# Edits to a minibinder against phosphoribosyl-ATP pyrophosphatase

The starting design was a 94-residue minibinder that lay against a mostly helical surface of phosphoribosyl-ATP pyrophosphatase from Burkholderiales. All structures and binding outcomes described here were computed, and none was measured.

Target sequence: MSAHPPLTGPDVLAHLGEVVAQRRDEGEPDKSYVAKLFSKGLDHILKKVGEEATEVVLAAKDGDPQKLVYEVADLWFHSIVALAALKVEPGQVLAELARREGLSGLEEFAARSRPQATPQPATDTAPPPSA

Starting design: MTKEEIKAFGKKAAEKGIVASQAIDIIEKLANETGDEKLKEVAAEIKKAKYEGNYDNPDIPTSQEEEITYAIQKAMESGKYGEIVVDLIRKKMQ

Here is the predicted structure of the unmutated complex.
């Protein structure tokens, strides 16, 4: 993680997902915070997600943009840990968000993951499909 | 307060909805108001630990209970203001 050049946008989420999965698979709780979370189990990870969501709410109510950014980043990180516990990659969440919004933002992310295909934009203004 | 009493307090505070950022804000505010150098060092240390974001560090607490307990332990180690920090957190639990 620290050996990489600065990443931007979706590349950061993908890289965090890879690092988190590696720590899950290595299983060395004395060597990383992430491994410690996995050693404590899914319920503990999910409790941490809820706790970080509370920090987001309080940072927003305080009107503190820098705290809010920090707490949202912390919530996103622990959400990635929860995804990894169920073998889900962050890119799957980005694909779902793009399905809901259309494809322009995700086109750049998808271009890094597969050959140069430009998905057709979703039908504009259509509501998302039900569950 | 003993180590066991501090852990029990941290657990109760977390159950009452206190979060780590609130405990840190209390310590930082008290340090600024009193000018106590040891408490200022503690506030800086705890704030750095919480906001550093180094997810490879195995010493990072994994729960609000542990984070609050850590903050209180450091405040108690700083000297005479540690029990005042506990009292201020208790007041916020009301």
């Amino acid at each position: 993680m620290s050996a990489h050049p600065p990443l931007t946008g979706p590349d950061v989420l993908a890289h965090l997902g890879e690092v988190v999965a590696q720590r899950r698979d290595e299983g060395e709780p004395d060597k990383s915070y992430v491994a410690k979370l996995f050693s404590k189990g899914l319920d503990h990870i999910l409790k941490k997600v809820g706790e970080e969501a509370t920090e987001v709410v309080l940072a927003a109510k305080d009107g503190d943009p820098q705290k809010l950014v920090y707490e949202v980043a912390d919530l996103w990180f622990h959400s990635i840990v929860a995804l990894a516990a169920l073998k889900v990659e962050p890119g799957q969440v980005l694909a779902e968000l793009a399905r809901r919004e259309g494809l322009s933002g995700l086109e750049e992310f998808a271009a890094r993951s597969r050959p140069q295909a430009t998905p057709q934009p979703a039908t504009d203004t259509a509501p998302p499909p039900s569950a | 307060m003993t180590k066991e009493e501090i852990k029990a307090f941290g657990k109760k505070a977390a159950e009452k909805g206190i979060v780590a950022s609130q405990a840190i804000d209390i310590i930082e505010k008290l340090a600024n108001e009193t000018g106590d150098e040891k408490l200022k060092e503690v506030a800086a240390e705890i704030k750095k630990a919480k906001y550093e974001g180094n997810y490879d560090n195995p010493d990072i607490p994994t729960s609000q209970e542990e984070e609050i307990t850590y903050a209180i332990q450091k405040a108690m180690e700083s000297g005479k203001y540690g029990e005042i920090v506990v009292d201020l957190i208790r007041k916020k639990m009301q």

Binder residues V19 to Q22, at the entry to helix 2, met target T54, E55 and L58. On binder helix 3, K50 paired with target E55 and Y51 rested on target Y70. The following binder loop, including Y55, P58, I60 and T62, ran along the target from D30 to H44, and helix 4 faced target K40, K48, E51 and E55.

Each variant was made from, and compared with, the best design so far, called the working design. All edits were to the binder.

## P61I

P61I left the binder's predicted hold on the target far looser and was discarded. The loop proline had only grazed target Y33 and K48, and the variant could not be placed with confidence. Because proline restricts the backbone, it may have served to shape the loop.

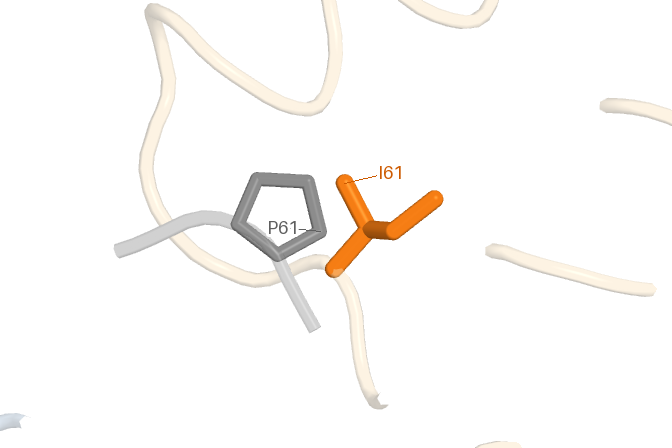
P61I, with the old side chain in gray and the new in orange; target residues, blue in these close-ups, are too distant to appear here. Only one of the repeated predictions is pictured each time, with dashes for its possible hydrogen bonds; some don't hold up in repeat predictions, and the text doesn't count them.

## P58D

P58D greatly weakened modelled binding and was dropped. In the same loop, P58 had nestled against target D30, K31 and S32, with its backbone hydrogen-bonded to target K36. No reliable binding mode remained with aspartate, which plausibly lost the ring's fit and rigidity while bringing negative charge near target D30.

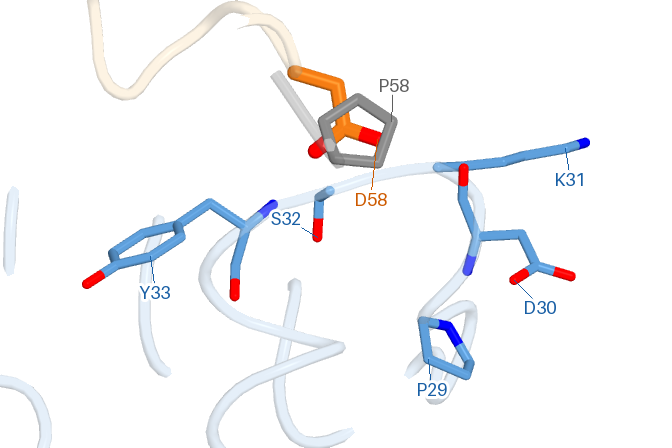
P58D beside target P29, D30, K31, S32 and Y33.

## F9L, V42A and Q64M

Per the model, F9L, V42A and Q64M together probably boosted affinity, and this variant became the working design. Positions 9 and 42, in helices 1 and 3, made no lasting target contact before or after. On helix 4, methionine gave up the glutamine's hydrogen bond to target E55 but packed against both E51 and E55, keeping the backbone bond to E51. Its flexible, nonpolar chain may suit the carbon stems of these glutamates, although no edit was isolated.

Elsewhere, binder I60 lost its backbone bond to target K36, and binder E67 came near the like-charged target E55.

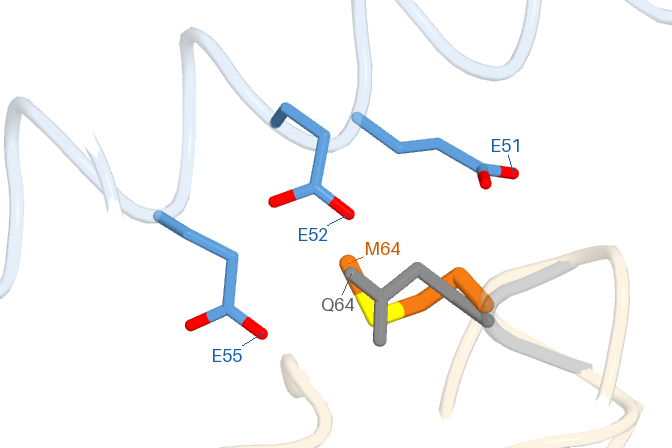
Q64M beside target E51, E52 and E55.

## K50E, D56H and I60T

The K50E, D56H and I60T variant was predicted to bind far worse and was set aside. In the working design, binder K50 formed salt bridges with target E55 and E71, D56 paired with target R23, and I60 lay on target Y33. The variant's position was uncertain. Reversing a charge beside glutamates, removing the arginine's partner and shrinking a nonpolar side chain could each have contributed.

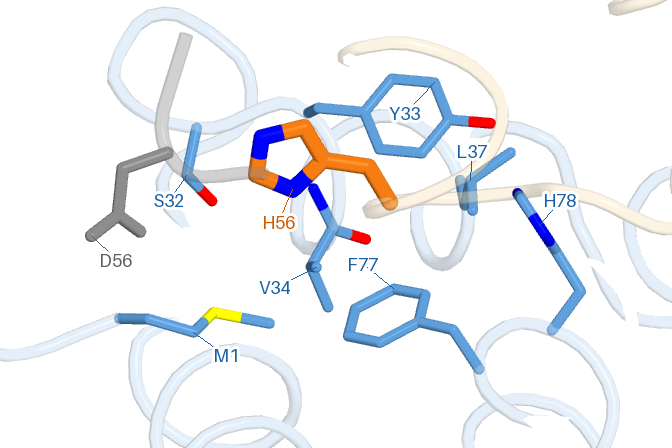
D56H, with the variant laid onto the earlier pose, near target S32, Y33, V34, L37, F77 and H78.

## A20M, Y55G and S63H

A20M, Y55G and S63H left the computed hold much looser and were not kept. Binder A20 had bonded to target E55 through its backbone, while S63 had only brushed target H44, K48 and E51. Loop residue Y55 had packed on target Y33 and F77, hydrogen-bonded to D74 and made backbone bonds with Y33 and V34. No dependable pose emerged. Losing the tyrosine ring was a likely cause, though the larger residues at 20 and 63 may also have interfered.

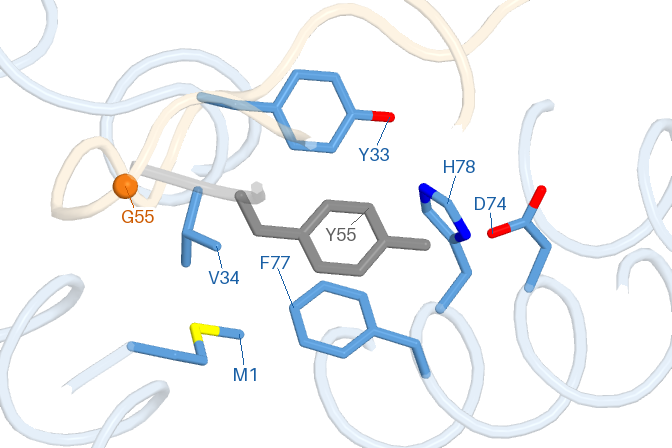
Y55G, with the variant laid onto the earlier pose, near target Y33, V34, D74, F77 and H78.

## N57M

N57M weakened predicted binding and was rejected. Both asparagine and methionine made only glancing contact with target Y33, but the neighboring binder P58 no longer packed on target S32. The edit may have nudged the loop without adding any useful packing.

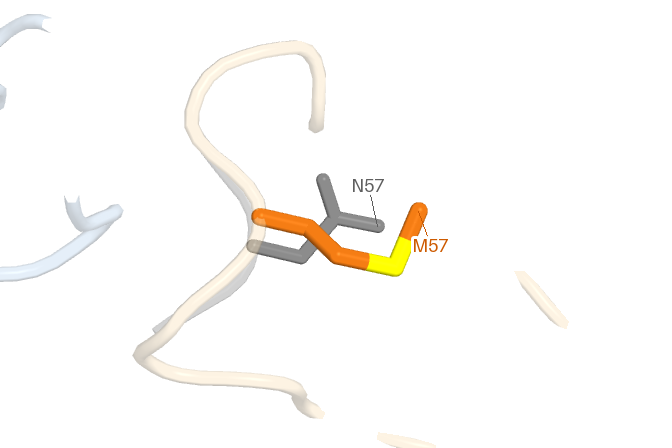
N57M, with no target residue close enough to be drawn.

## I60L

In the model, I60L probably raised affinity, and it was carried forward. Leucine rested on target Y33 as isoleucine had, while binder T62 exchanged its hydrogen bond to target K40 for packing against it. These contacts did not clearly explain the gain. Leucine branches farther from the backbone and may have fitted the loop or the aromatic ring more comfortably.

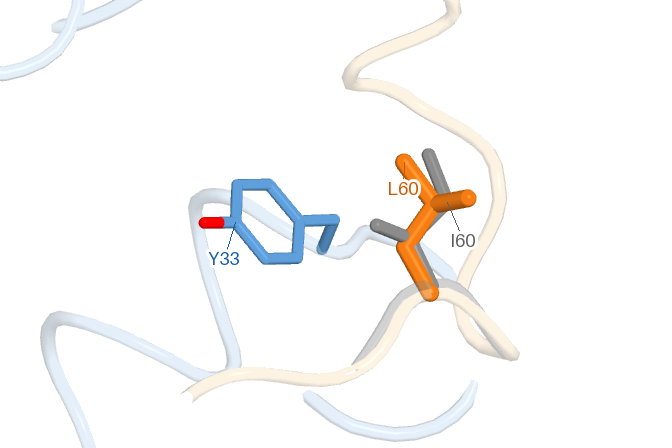
I60L beside target Y33.

## D25W

The D25W variant was expected to bind much worse and was discarded. On helix 2, the aspartate had formed a salt bridge with target K67, despite lying close to target D62. Tryptophan made no consistent contact with the target. The result suggested that the bridge outweighed the nearby repulsion, or that a bulky ring suited this charged patch poorly.

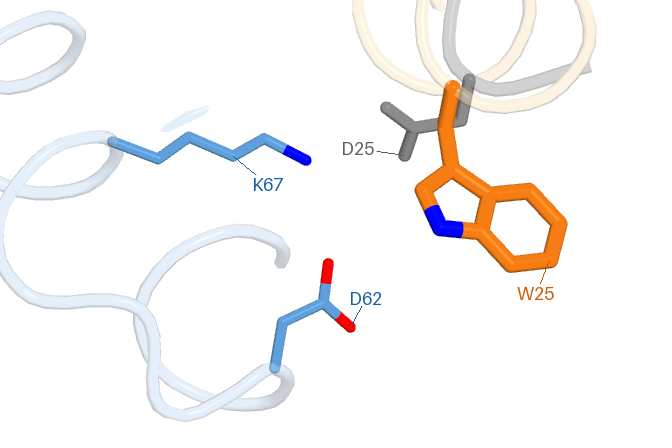
D25W beside target D62 and K67.

## D59Y

D59Y left the modelled hold far looser and was not retained. Aspartate and tyrosine alike scarcely reached target K36 from this loop position, so direct contacts did not account for the loss. The aspartate may have supported the loop's shape or offered a longer-range attraction to the lysine.

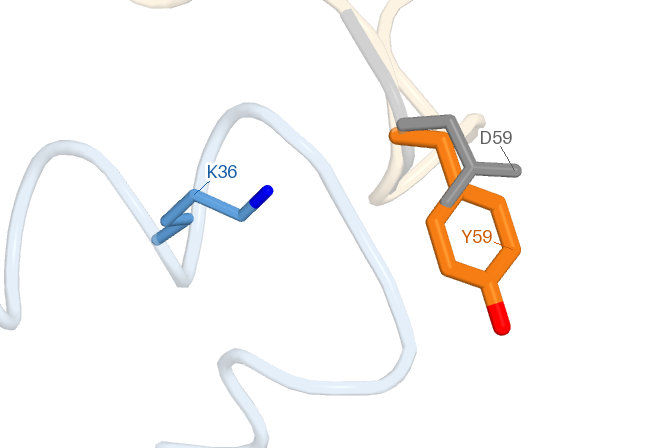
D59Y beside target K36.

## A43V, T62D and T69A

A43V, T62D and T69A together strengthened predicted binding and entered the working design. Positions 43 and 69, in helices 3 and 4, had no stable target contact in either form. Loop residue T62 had packed against target Y33, K36, L37, K40 and H44. Aspartate lost the packing on L37 and H44 and the side-chain hydrogen bond to H44, but kept the backbone bond and formed salt bridges with K36 and K40. Matching these lysines with a negative charge was a plausible source of the gain, though T62D was not tested alone.

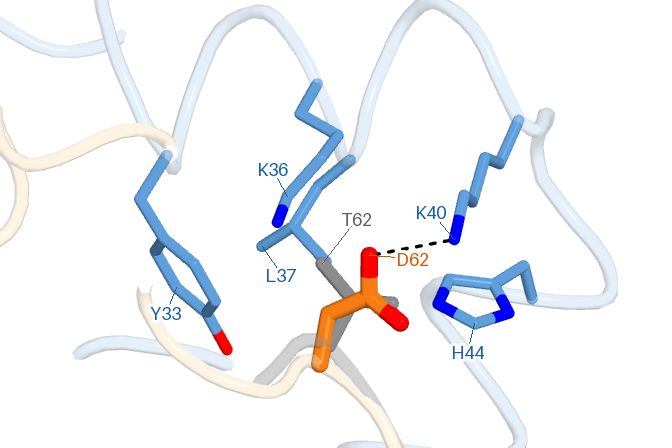
T62D among target Y33, K36, L37, K40 and H44.

## S21Y, P58N and L60I

According to the model, S21Y, P58N and L60I probably lowered affinity sharply, and none was kept. Binder S21 had hydrogen-bonded to target E55 through both side chain and backbone, an arrangement that a tyrosine could crowd. P58N removed the ring lying on target D30 to S32, and L60I undid the earlier gain at a residue that packed on target Y33 and bonded to K36. The variant had no convincing placement. Since isoleucine had allowed one before, the other edits were the likelier causes.

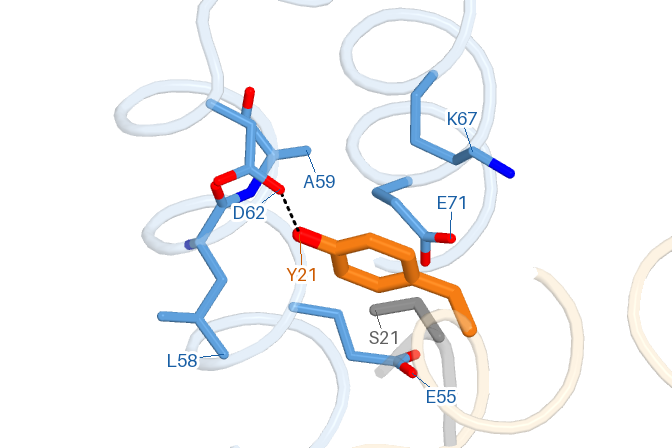
S21Y near target E55, L58, A59, D62, K67 and E71.

## V19L, P58T and D62Y

The V19L, P58T and D62Y variant bound far worse in the prediction and was dropped. Binder V19 had fitted against target T54, E55 and L58, where leucine would need more room. The other edits removed the loop's P58 ring and the charge that paired binder D62 with target K36 and K40. The model found no trustworthy arrangement, and the effects could not be separated.

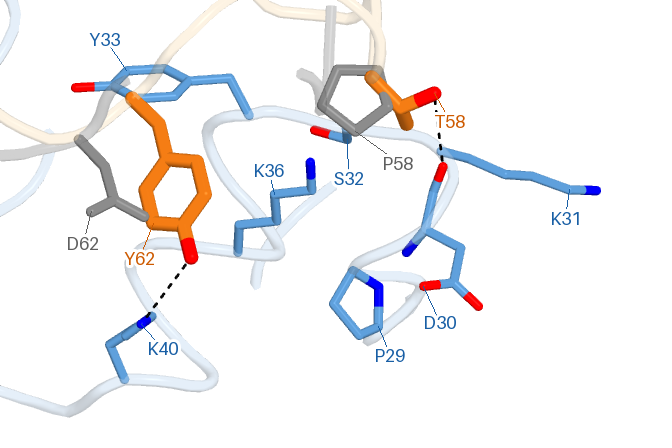
D62Y and P58T near target P29 to Y33, K36 and K40.

## S21K, Q22I and P58Q

S21K, Q22I and P58Q left the expected hold much looser and were set aside. Binder S21 had bonded to target E55, Q22 had leaned on target L58, and P58 had lain along the target loop. Although lysine could in principle pair with E55 and isoleucine with L58, the variant could not be positioned reliably. Replacing P58 may have been enough to mask any such benefit.

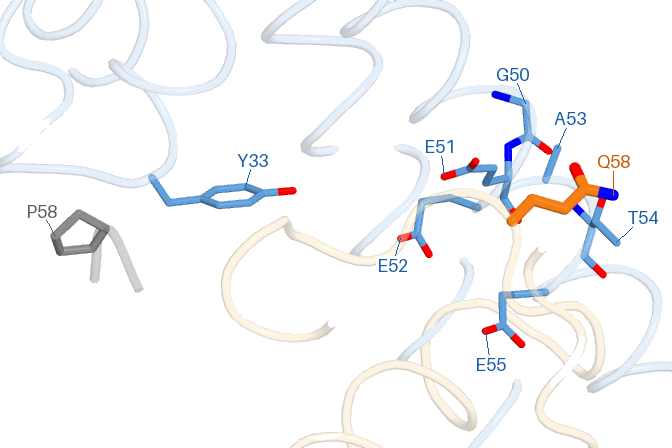
P58Q, with the variant laid onto the earlier pose, shown with target Y33 and G50 to E55.

## Y51H

Y51H weakened computed binding and was not adopted. Histidine on helix 3 still packed against target Y70, but binder V19 lost its contact with target T54, and binder Q22 its contact with target L58. The larger tyrosine ring may have helped seat the neighboring start of helix 2.

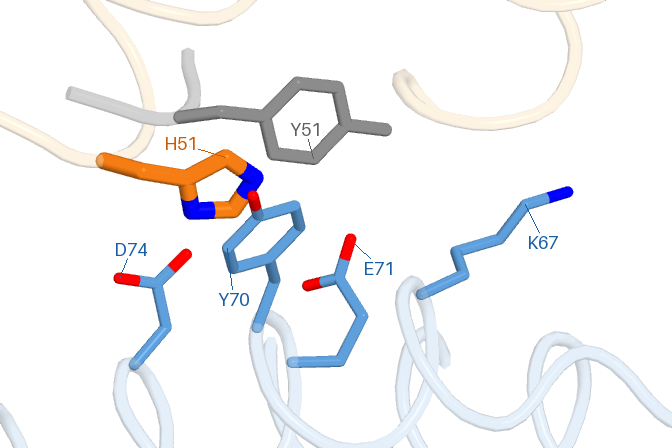
Y51H beside target K67, Y70, E71 and D74.

## S21N, P58W and M64N

Per the model, S21N, P58W and M64N probably cut affinity steeply, and the working design stood. The edits replaced the serine bonded to target E55, the proline against target D30 to S32, and the methionine spanning target E51 and E55. No binding mode was predicted with confidence. Tryptophan may have been too bulky for the proline's place, and asparagine too short to reproduce the methionine's packing.

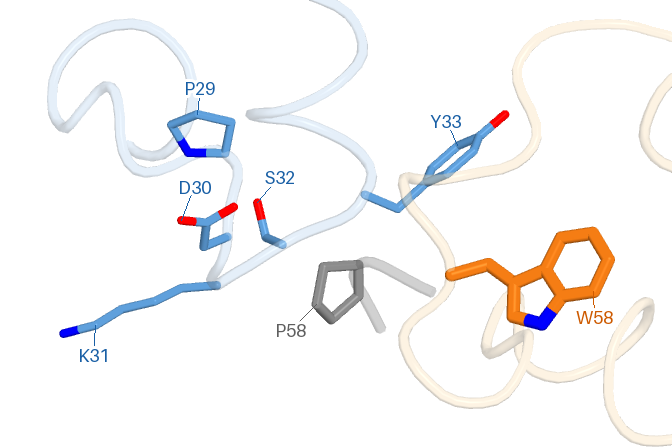
P58W, with the variant laid onto the earlier pose, near target P29 to Y33.

## Q22V, Y51K and D62H

The Q22V, Y51K and D62H variant was modelled as binding far worse and was rejected. Binder Q22 and Y51 had packed on target L58 and Y70, respectively, and binder D62 had paired with target K36 and K40. The variant's placement was unresolved. Losing the aromatic ring and the negative charge could both have mattered, as could the shorter side chain at 22.

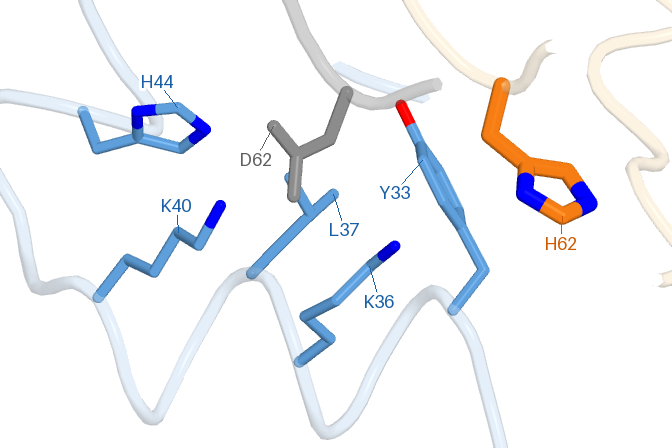
D62H, with the variant laid onto the earlier pose, among target Y33, K36, L37, K40 and H44.

## The final design and what the target favored

The best design overall carried F9L, V42A, A43V, I60L, T62D, Q64M and T69A. It was predicted to bind far better than the starting design, with a confidently modelled interface.

Final design: MTKEEIKALGKKAAEKGIVASQAIDIIEKLANETGDEKLKEAVAEIKKAKYEGNYDNPDLPDSMEEEIAYAIQKAMESGKYGEIVVDLIRKKMQ

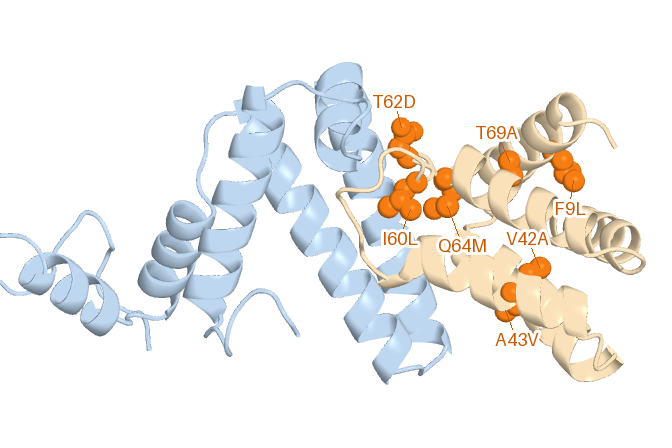
The final complex, with the target in pale blue, the binder in pale orange and side chains that differ from the start as orange spheres.

The predictions favored a binder loop that followed target D30 to H44 closely. They preferred proline at 58 and 61, leucine over isoleucine at 60 against target Y33, and the original N57 and D59 despite their slight contacts. The best design also kept Y55, with its ring against target Y33 and F77 and its hydrogen bond to D74.

Along the target's helices, the predictions favored aspartate at binder 25 opposite target K67, and tyrosine at binder 51 against target Y70. Other features were tested only in combination and were less certain. These were acidic residues at binder 56 and 62, facing target R23 and the K36 and K40 pair, and a group around target E55 comprising compact V19, A20 and S21, positively charged K50 and nonpolar M64.

The predictions argued against replacing the loop prolines, removing charges that paired with the target, or putting large aromatic side chains at binder positions 25 and 59.